The starting design is a nanobody modelled against RsmD, the 16S rRNA (guanine(966)-N(2))-methyltransferase of Caldibacillus debilis. All structures and binding outcomes here are computational estimates, and none has been measured.

Target sequence: MRVISGSRKGRKLHAVPGWNTRPTADRVKEAIFNMIGPYFSGGMGLDLFAGSGALGIEGLSRGLDKVIFVDHDRSAVQTIKRNLELCDLAQQAEVFKTDWKRALASIARKKLSFQVIWCDPPYEMNVYREVMAWANQHGTLAEEGVLVCEHKRELPLPEKCGDLIRFKHGEYGITAVSVYIKMGGAQDGTDCRLSGQF

Starting nanobody: EVQLVESGGGLVQPGRSLTLSCAASGFTFSDYIMGWYRQAPGKQRELVAAISNDKTIYIDSVRGRFTISRDNAKNSIYLQMNSLRPEDTALYYCARVEGVFAIRGGYLYWGQGTQVTVSS

Predicted complex (target, then binder):
Amino acid sequence: MRVISGSRKGRKLHAVPGWNTRPTADRVKEAIFNMIGPYFSGGMGLDLFAGSGALGIEGLSRGLDKVIFVDHDRSAVQTIKRNLELCDLAQQAEVFKTDWKRALASIARKKLSFQVIWCDPPYEMNVYREVMAWANQHGTLAEEGVLVCEHKRELPLPEKCGDLIRFKHGEYGITAVSVYIKMGGAQDGTDCRLSGQF
Amino acid sequence: EVQLVESGGGLVQPGRSLTLSCAASGFTFSDYIMGWYRQAPGKQRELVAAISNDKTIYIDSVRGRFTISRDNAKNSIYLQMNSLRPEDTALYYCARVEGVFAIRGGYLYWGQGTQVTVSS
């Protein structure tokens, strides 16, 4: 796994030790950033289920000013910090060992707003609708911001959730990526319509 | 190079309809989000509608009146504008949008624009 593009292109990233995890493949990571960027002229990112930090670190390399990394796992948090140091990006990051819901509550109290939010929870953890509702409901996603959901292809995500509309969708083997934007008015900003299973 | 050529603007009375067209060349058209943007006198350029393959979005003031569409075989997008109002008077631009983040604030390639004037 490596930084694909930007100011830290080519830097190698460590996987979380002992995880039988599939870090976002370089191909999927490249596809995500081609959908949303490929570069940023500043702004804040939130890597809500950060793992090794691969997505948030790529965002920093591609021009985000700051990224907040969240993971509940101690080994993941240690890996994120190590990868940030190896990329010389530690000063542009804050890393929190906490659960996603507690992190979002703290973010809402601080009135922080993000231009990019990555939601890549472990497989079988079906929290996408709750993250969408929370991010939209509390202004956590900026008006110009994007929410990126990495999920199993067989788990369809809704086309619309309150003000969030899925504008891009791609499938990459067993993985799918769904990209949401804020559009529309104040109607049912917290209502999340389902178009099948979560 | 990337070229975007708008057409179909004109002077119309309130309540009438117009269809704008944009012909694109110089890139793989089906790979990109395309959009219609407008700039009224003295105002900032604003999104009107955007389209990604079959997915469309509209700003509130045009929803239900305007329809964006694309024909990938003709490398073209269209804007059907019904029930036009004086507030719709603007220079309308076709745009290639570089990524989803750019829909609301970023733009890399614009056309020259086509004027729509809605007046009694």

Numbering is sequential along each chain, not by an antibody scheme. Nanobody residues I33, S52, K55, I57, V100 and I103 gather around target F167, which lies on a strand. In CDR3, V100 and F101 form backbone hydrogen bonds with the target's helical M35 and I36, respectively. Every change below is in the nanobody, and the contact partners are target residues. Each mutant is compared with the working design, the best up to that point.

## D31E and I51M

D31 in CDR1 has no lasting contact with the target, and I51 in CDR2 only grazes F167. The pair is predicted to be tolerated, without benefit, and the working design stays the same. Both replacements remain peripheral, which may explain the indifference, although nanobody G99 gains a backbone hydrogen bond with G37.

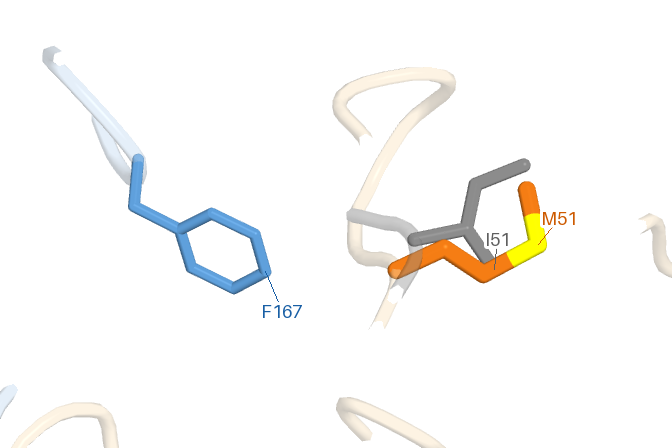
I51M beside target F167, with the old side chain gray, the new one orange and the target blue. Dashes in these pictures mark polar contacts in a single prediction; the text follows the consensus of the predictions, so the two can differ.

## I59L and G99E

I59 in CDR2 brushes M183, while G99 in CDR3 lies lightly against M35, I36 and G37. By the model, this mutant is far less likely to bind. It has no reliable placement on the target. A charged glutamate may fit poorly so near the target backbone, though its effect cannot be separated from that of I59L.

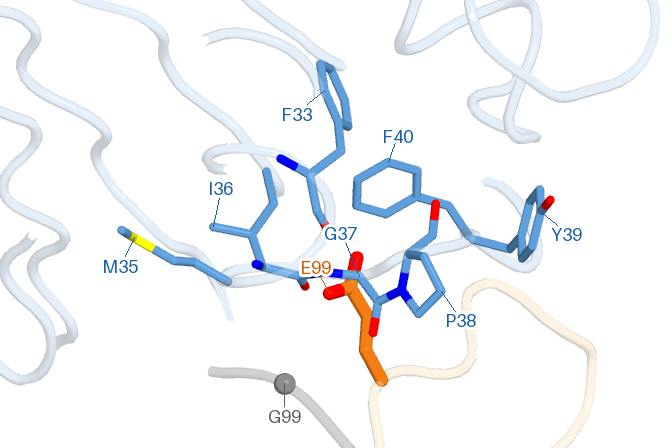
G99E overlaid on the earlier pose, near target M35, I36 and G37.

## A50N and K55N

In CDR2, A50 skims F167, and K55 rests against that ring while forming a salt bridge with E159. The two asparagines are predicted to be severely damaging. No convincing complex emerges. Added polarity beside F167 and removal of the salt bridge are both possible causes.

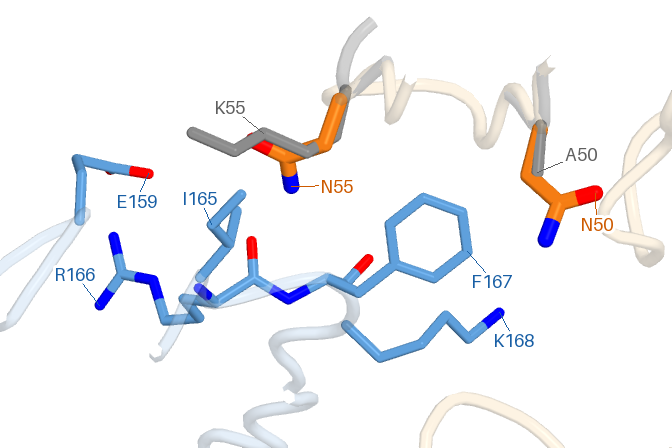
K55N and A50N overlaid on the earlier pose, near target E159 and F167.

## Y58L and F101L

Y58 in CDR2 has marginal contact with M183, and the F101 ring meets F40, Q115, E144 and V146. The mutant is more likely to bind, by the model, and becomes the working design. L58 remains marginal. L101 keeps the backbone bond to I36 and contacts I36, F40, G145 and V146. A smaller aliphatic group may suit this largely hydrophobic patch, although either change could contribute.

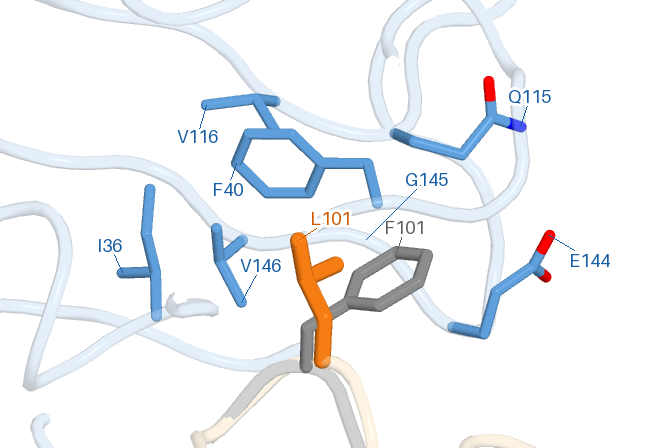
F101L among target I36, F40, E144 and V146.

## T56A and I103L

T56 in CDR2 has no consistent partner, whereas I103 in CDR3 leans on F167. Together the changes are predicted to be advantageous, and both are carried forward. A56 still has no partner, L103 still meets F167, and nanobody L101 loses its packing against I36. These contacts do not explain the gain.

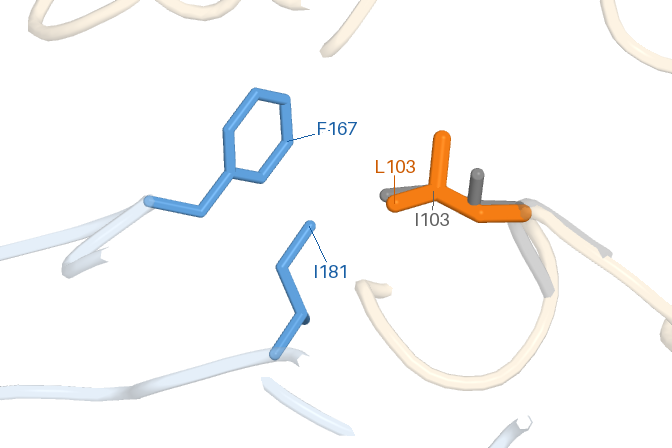
I103L beside target F167 and I181.

## I51V and L103W

I51 sits at the fringe of F167, and L103 lies directly against it. Binding becomes much less likely in the model, and no dependable pose is found. Since methionine is tolerated at position 51, the likelier cause is a tryptophan too bulky for the space beside F167.

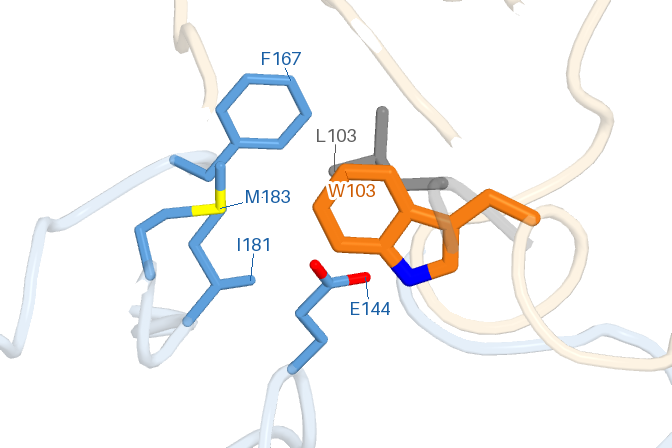
L103W with target E144, F167, I181 and M183.

## S52G and G99A

S52 in CDR2 contacts F167 and hydrogen-bonds to its backbone, while G99 skims M35 through G37. The predicted damage is large. G52 loses the hydrogen bond, and A99 presses against I36 and G37. Nanobody N53 gains contacts with K168 and H169, but K55 slips off F167 and V100 off V179. Losing the serine's anchor, adding a methyl group in a tight space, or both may shift the loops.

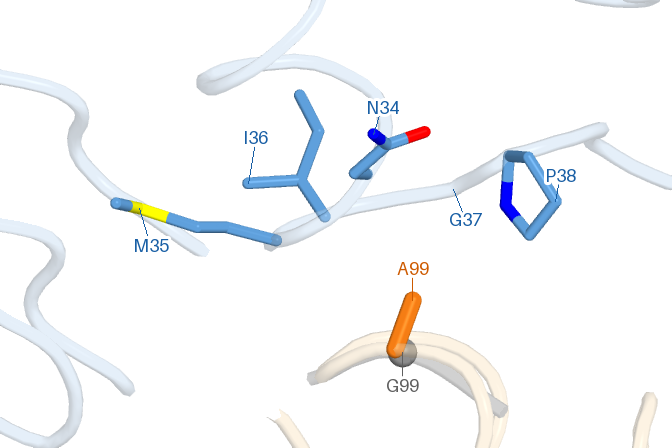
G99A beside target N34 through P38.

## G99P and L101F

G99 borders M35 through G37. L101 bonds to the I36 backbone and sits among F40, Q115, V116, G145 and V146. The model makes this mutant far less likely to bind and cannot place it with confidence. Phenylalanine at 101 is compatible with the starting pose, so suspicion falls mainly on proline, which restricts the loop's backbone.

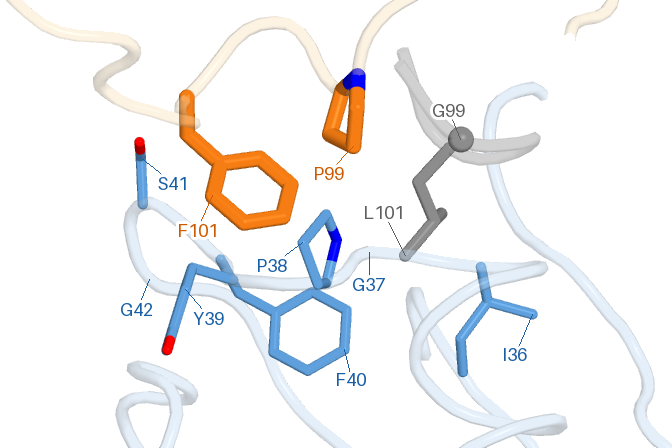
L101F and G99P overlaid on the earlier pose, near target I36 through G42.

## G99N and V100F

Next to G99 and its light contact with M35 through G37, V100 bonds to the M35 backbone and nestles among V146, F167, K168 and V179. Changing both is predicted to be highly damaging. No trustworthy pose results, perhaps because two enlarged neighbors cannot fit where CDR3 approaches the target so closely.

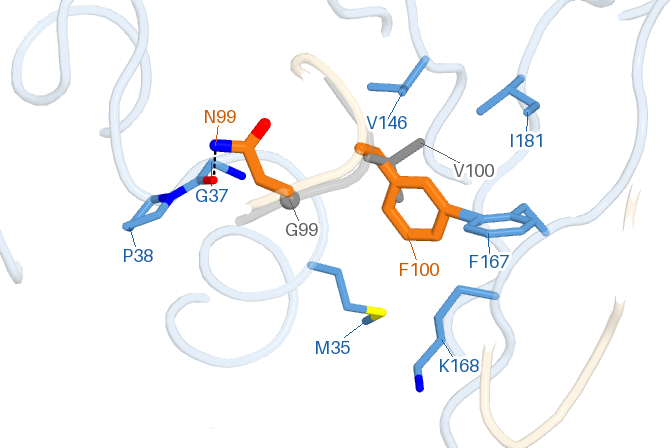
V100F and G99N with target M35, G37, V146 and F167.

## I33T and V100F

I33 in CDR1 lies against F167 and K168, which V100 also touches along with V146 and V179. This mutant is much less likely to bind, by the model. Its placement is uncertain even with G99 intact, consistent with phenylalanine overfilling position 100. Threonine may also cover F167 less well than isoleucine.

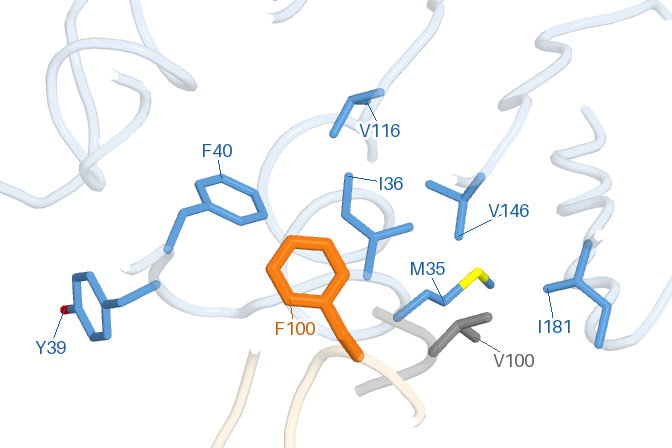
V100F overlaid on the earlier pose, near target M35, I36, F40 and V146.

## L58W and G99Q

Both original residues make only glancing contacts, L58 with M183 and G99 with M35 through G37. The pair is predicted to be very damaging, leaving no well-defined complex. Glutamine may crowd the target backbone, as suspected for other residues at 99, but the tryptophan could share responsibility.

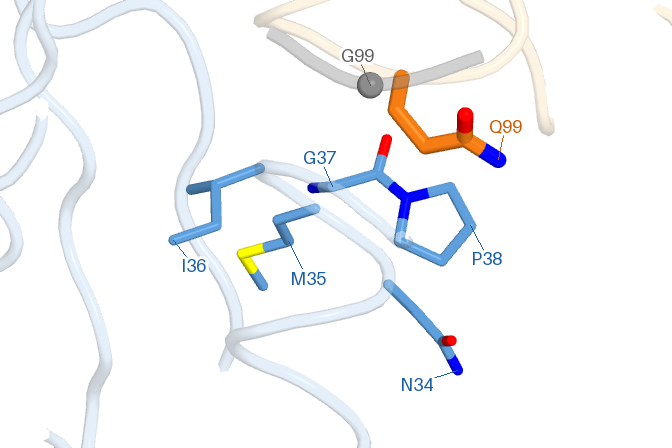
G99Q beside target N34 through P38.

## A50W and K55I

A50 is just within reach of F167, and in the working design K55 lies along I165 and F167. The modelled likelihood of binding falls sharply, and the mutant finds no credible pose. Both replacements are hydrophobic, so shape is a likelier problem than polarity, particularly with tryptophan in the place of alanine.

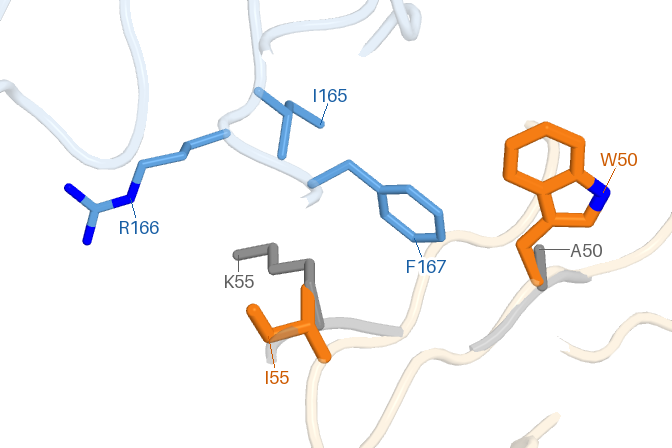
K55I and A50W overlaid on the earlier pose, near target I165, R166 and F167.

## K55A and L101I

K55 contacts I165 and F167, while L101 occupies the patch around F40 and V146. These changes are predicted to be advantageous and enter the working design. A55 still touches F167. I101 retains the backbone bond to I36 and fits against I36, F40 and V146. Nanobody D54 now meets K168, and A56 gains packing and a backbone hydrogen bond with Q187. The lysine thus appears dispensable, and the gain may reflect a better-seated CDR2, the fit of isoleucine, or both.

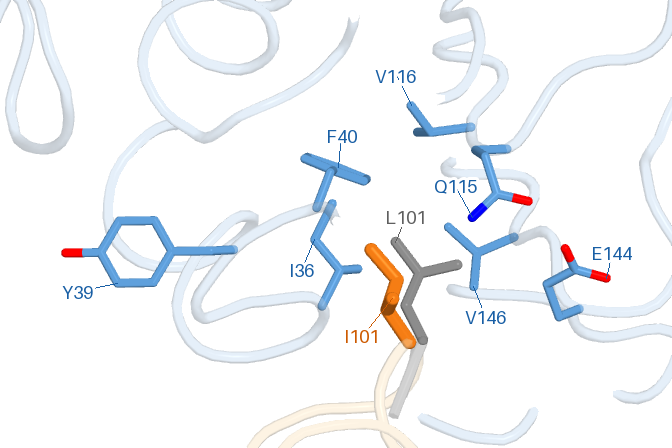
L101I among target I36, F40, V116 and V146.

## S52Q and D54Y

S52 bonds to the F167 backbone. Nearby in CDR2, D54 contacts K168 and H169 and bonds to the H169 backbone. By the model, the mutant is far less likely to bind. The local contacts survive, and Y54 even adds a bond to the K168 backbone, but nanobody A56 and L58 lose hold of Q187. The larger side chains may displace the rest of CDR2.

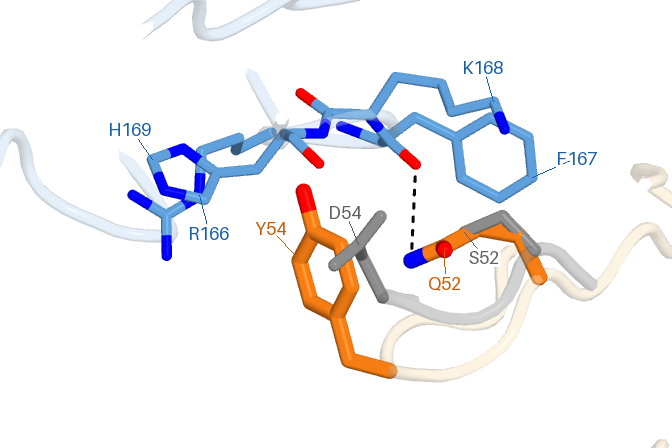
D54Y and S52Q beside target R166 through H169.

## I101V and L103F

I101 engages I36, F40 and V146, and L103 rests on F167. Replacing them is predicted to be strongly damaging. The nanobody adopts a different pose, in which V101 keeps only F40 and F103 leaves F167 for a faint contact with S41. Valine may underfill its patch, while an aromatic ring at 103 may be too large, as suspected for tryptophan.

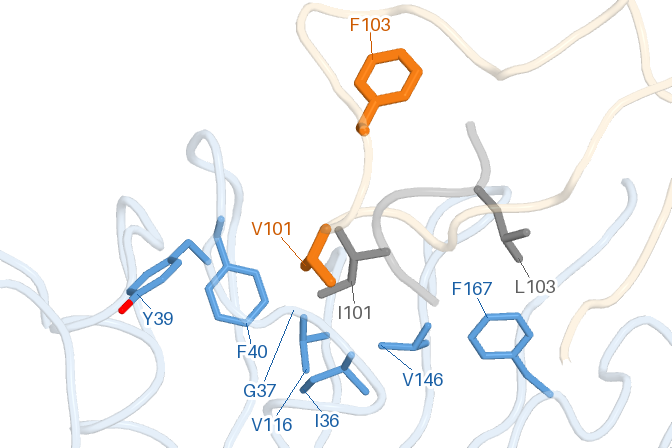
I101V and L103F with target I36, F40, V146 and F167.

## S52E and D54Y

S52 and D54 hydrogen-bond to the backbones of F167 and H169, respectively. The model rates this mutant much less likely to bind. E52 touches F167 and K168 without the hydrogen bond, and Y54 has no persistent contact. Nanobody I68 also loses its bond to Q187, and E98 its contact with P38. Long or bulky groups seem poorly suited to this close approach to the target backbone.

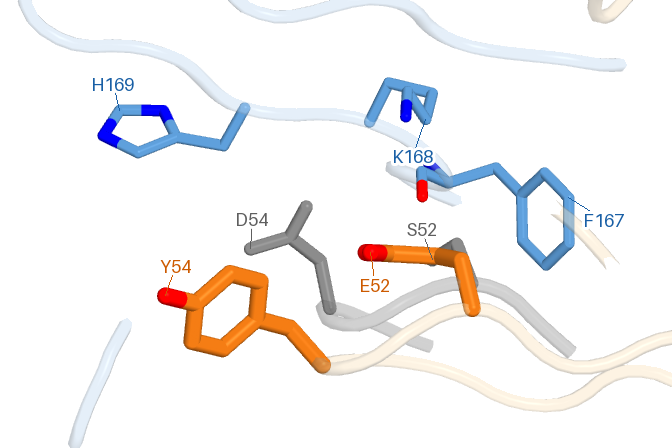
S52E and D54Y beside target F167, K168 and H169.

## G99S and V100I

G99 lightly meets M35 through G37, while V100 bonds to M35 and contacts V146, F167 and V179. The pair is predicted to be damaging, though less so than the other mutants at 99. S99 bonds to the G37 backbone and I100 additionally reaches K168 and I181, but I101 loses its bond to I36 and its contact with V146. Even modest added bulk seems to unseat the neighboring residue.

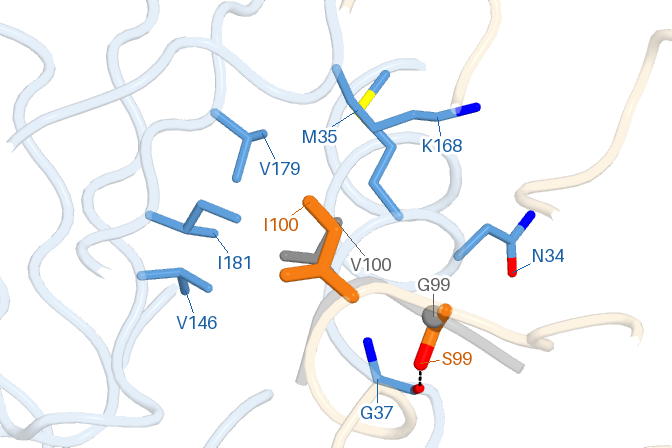
V100I and G99S with target M35, G37, V146 and I181.

## The resulting design

The best design overall carries K55A, T56A, Y58L, F101I and I103L relative to the start. By the model, it is far more likely to bind than the starting nanobody, although confidence in its interface is only moderate.

Final nanobody: EVQLVESGGGLVQPGRSLTLSCAASGFTFSDYIMGWYRQAPGKQRELVAAISNDAAILIDSVRGRFTISRDNAKNSIYLQMNSLRPEDTALYYCARVEGVIALRGGYLYWGQGTQVTVSS

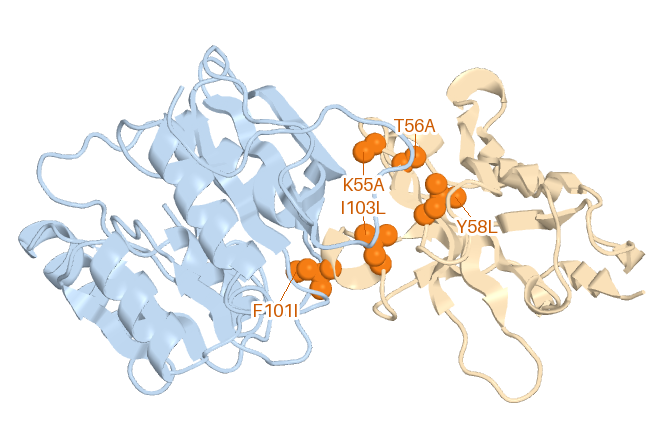
The whole final complex, with the target pale blue, the nanobody pale orange and side chains that differ from the start as orange spheres.

## What the predictions favor

The predictions favor compact nonpolar side chains around target F167, supplied by nanobody I33, A55, I57, V100 and L103. In CDR3, they favor glycine at 99, valine at 100 and isoleucine or leucine at 101. This arrangement preserves backbone bonds to target M35 and I36 while covering F40 and V146. In CDR2, short polar S52 and D54 bond to the target backbone, and A56 and L58 reach target Q187.

Because the changes come in pairs, individual preferences remain inferences. The predictions argue against replacing nanobody G99, enlarging A50, removing or lengthening the side chain of S52, and placing aromatic rings at 54, 100 or 103. They favor a close fit that keeps the existing backbone hydrogen bonds over extra contacts gained through bulk.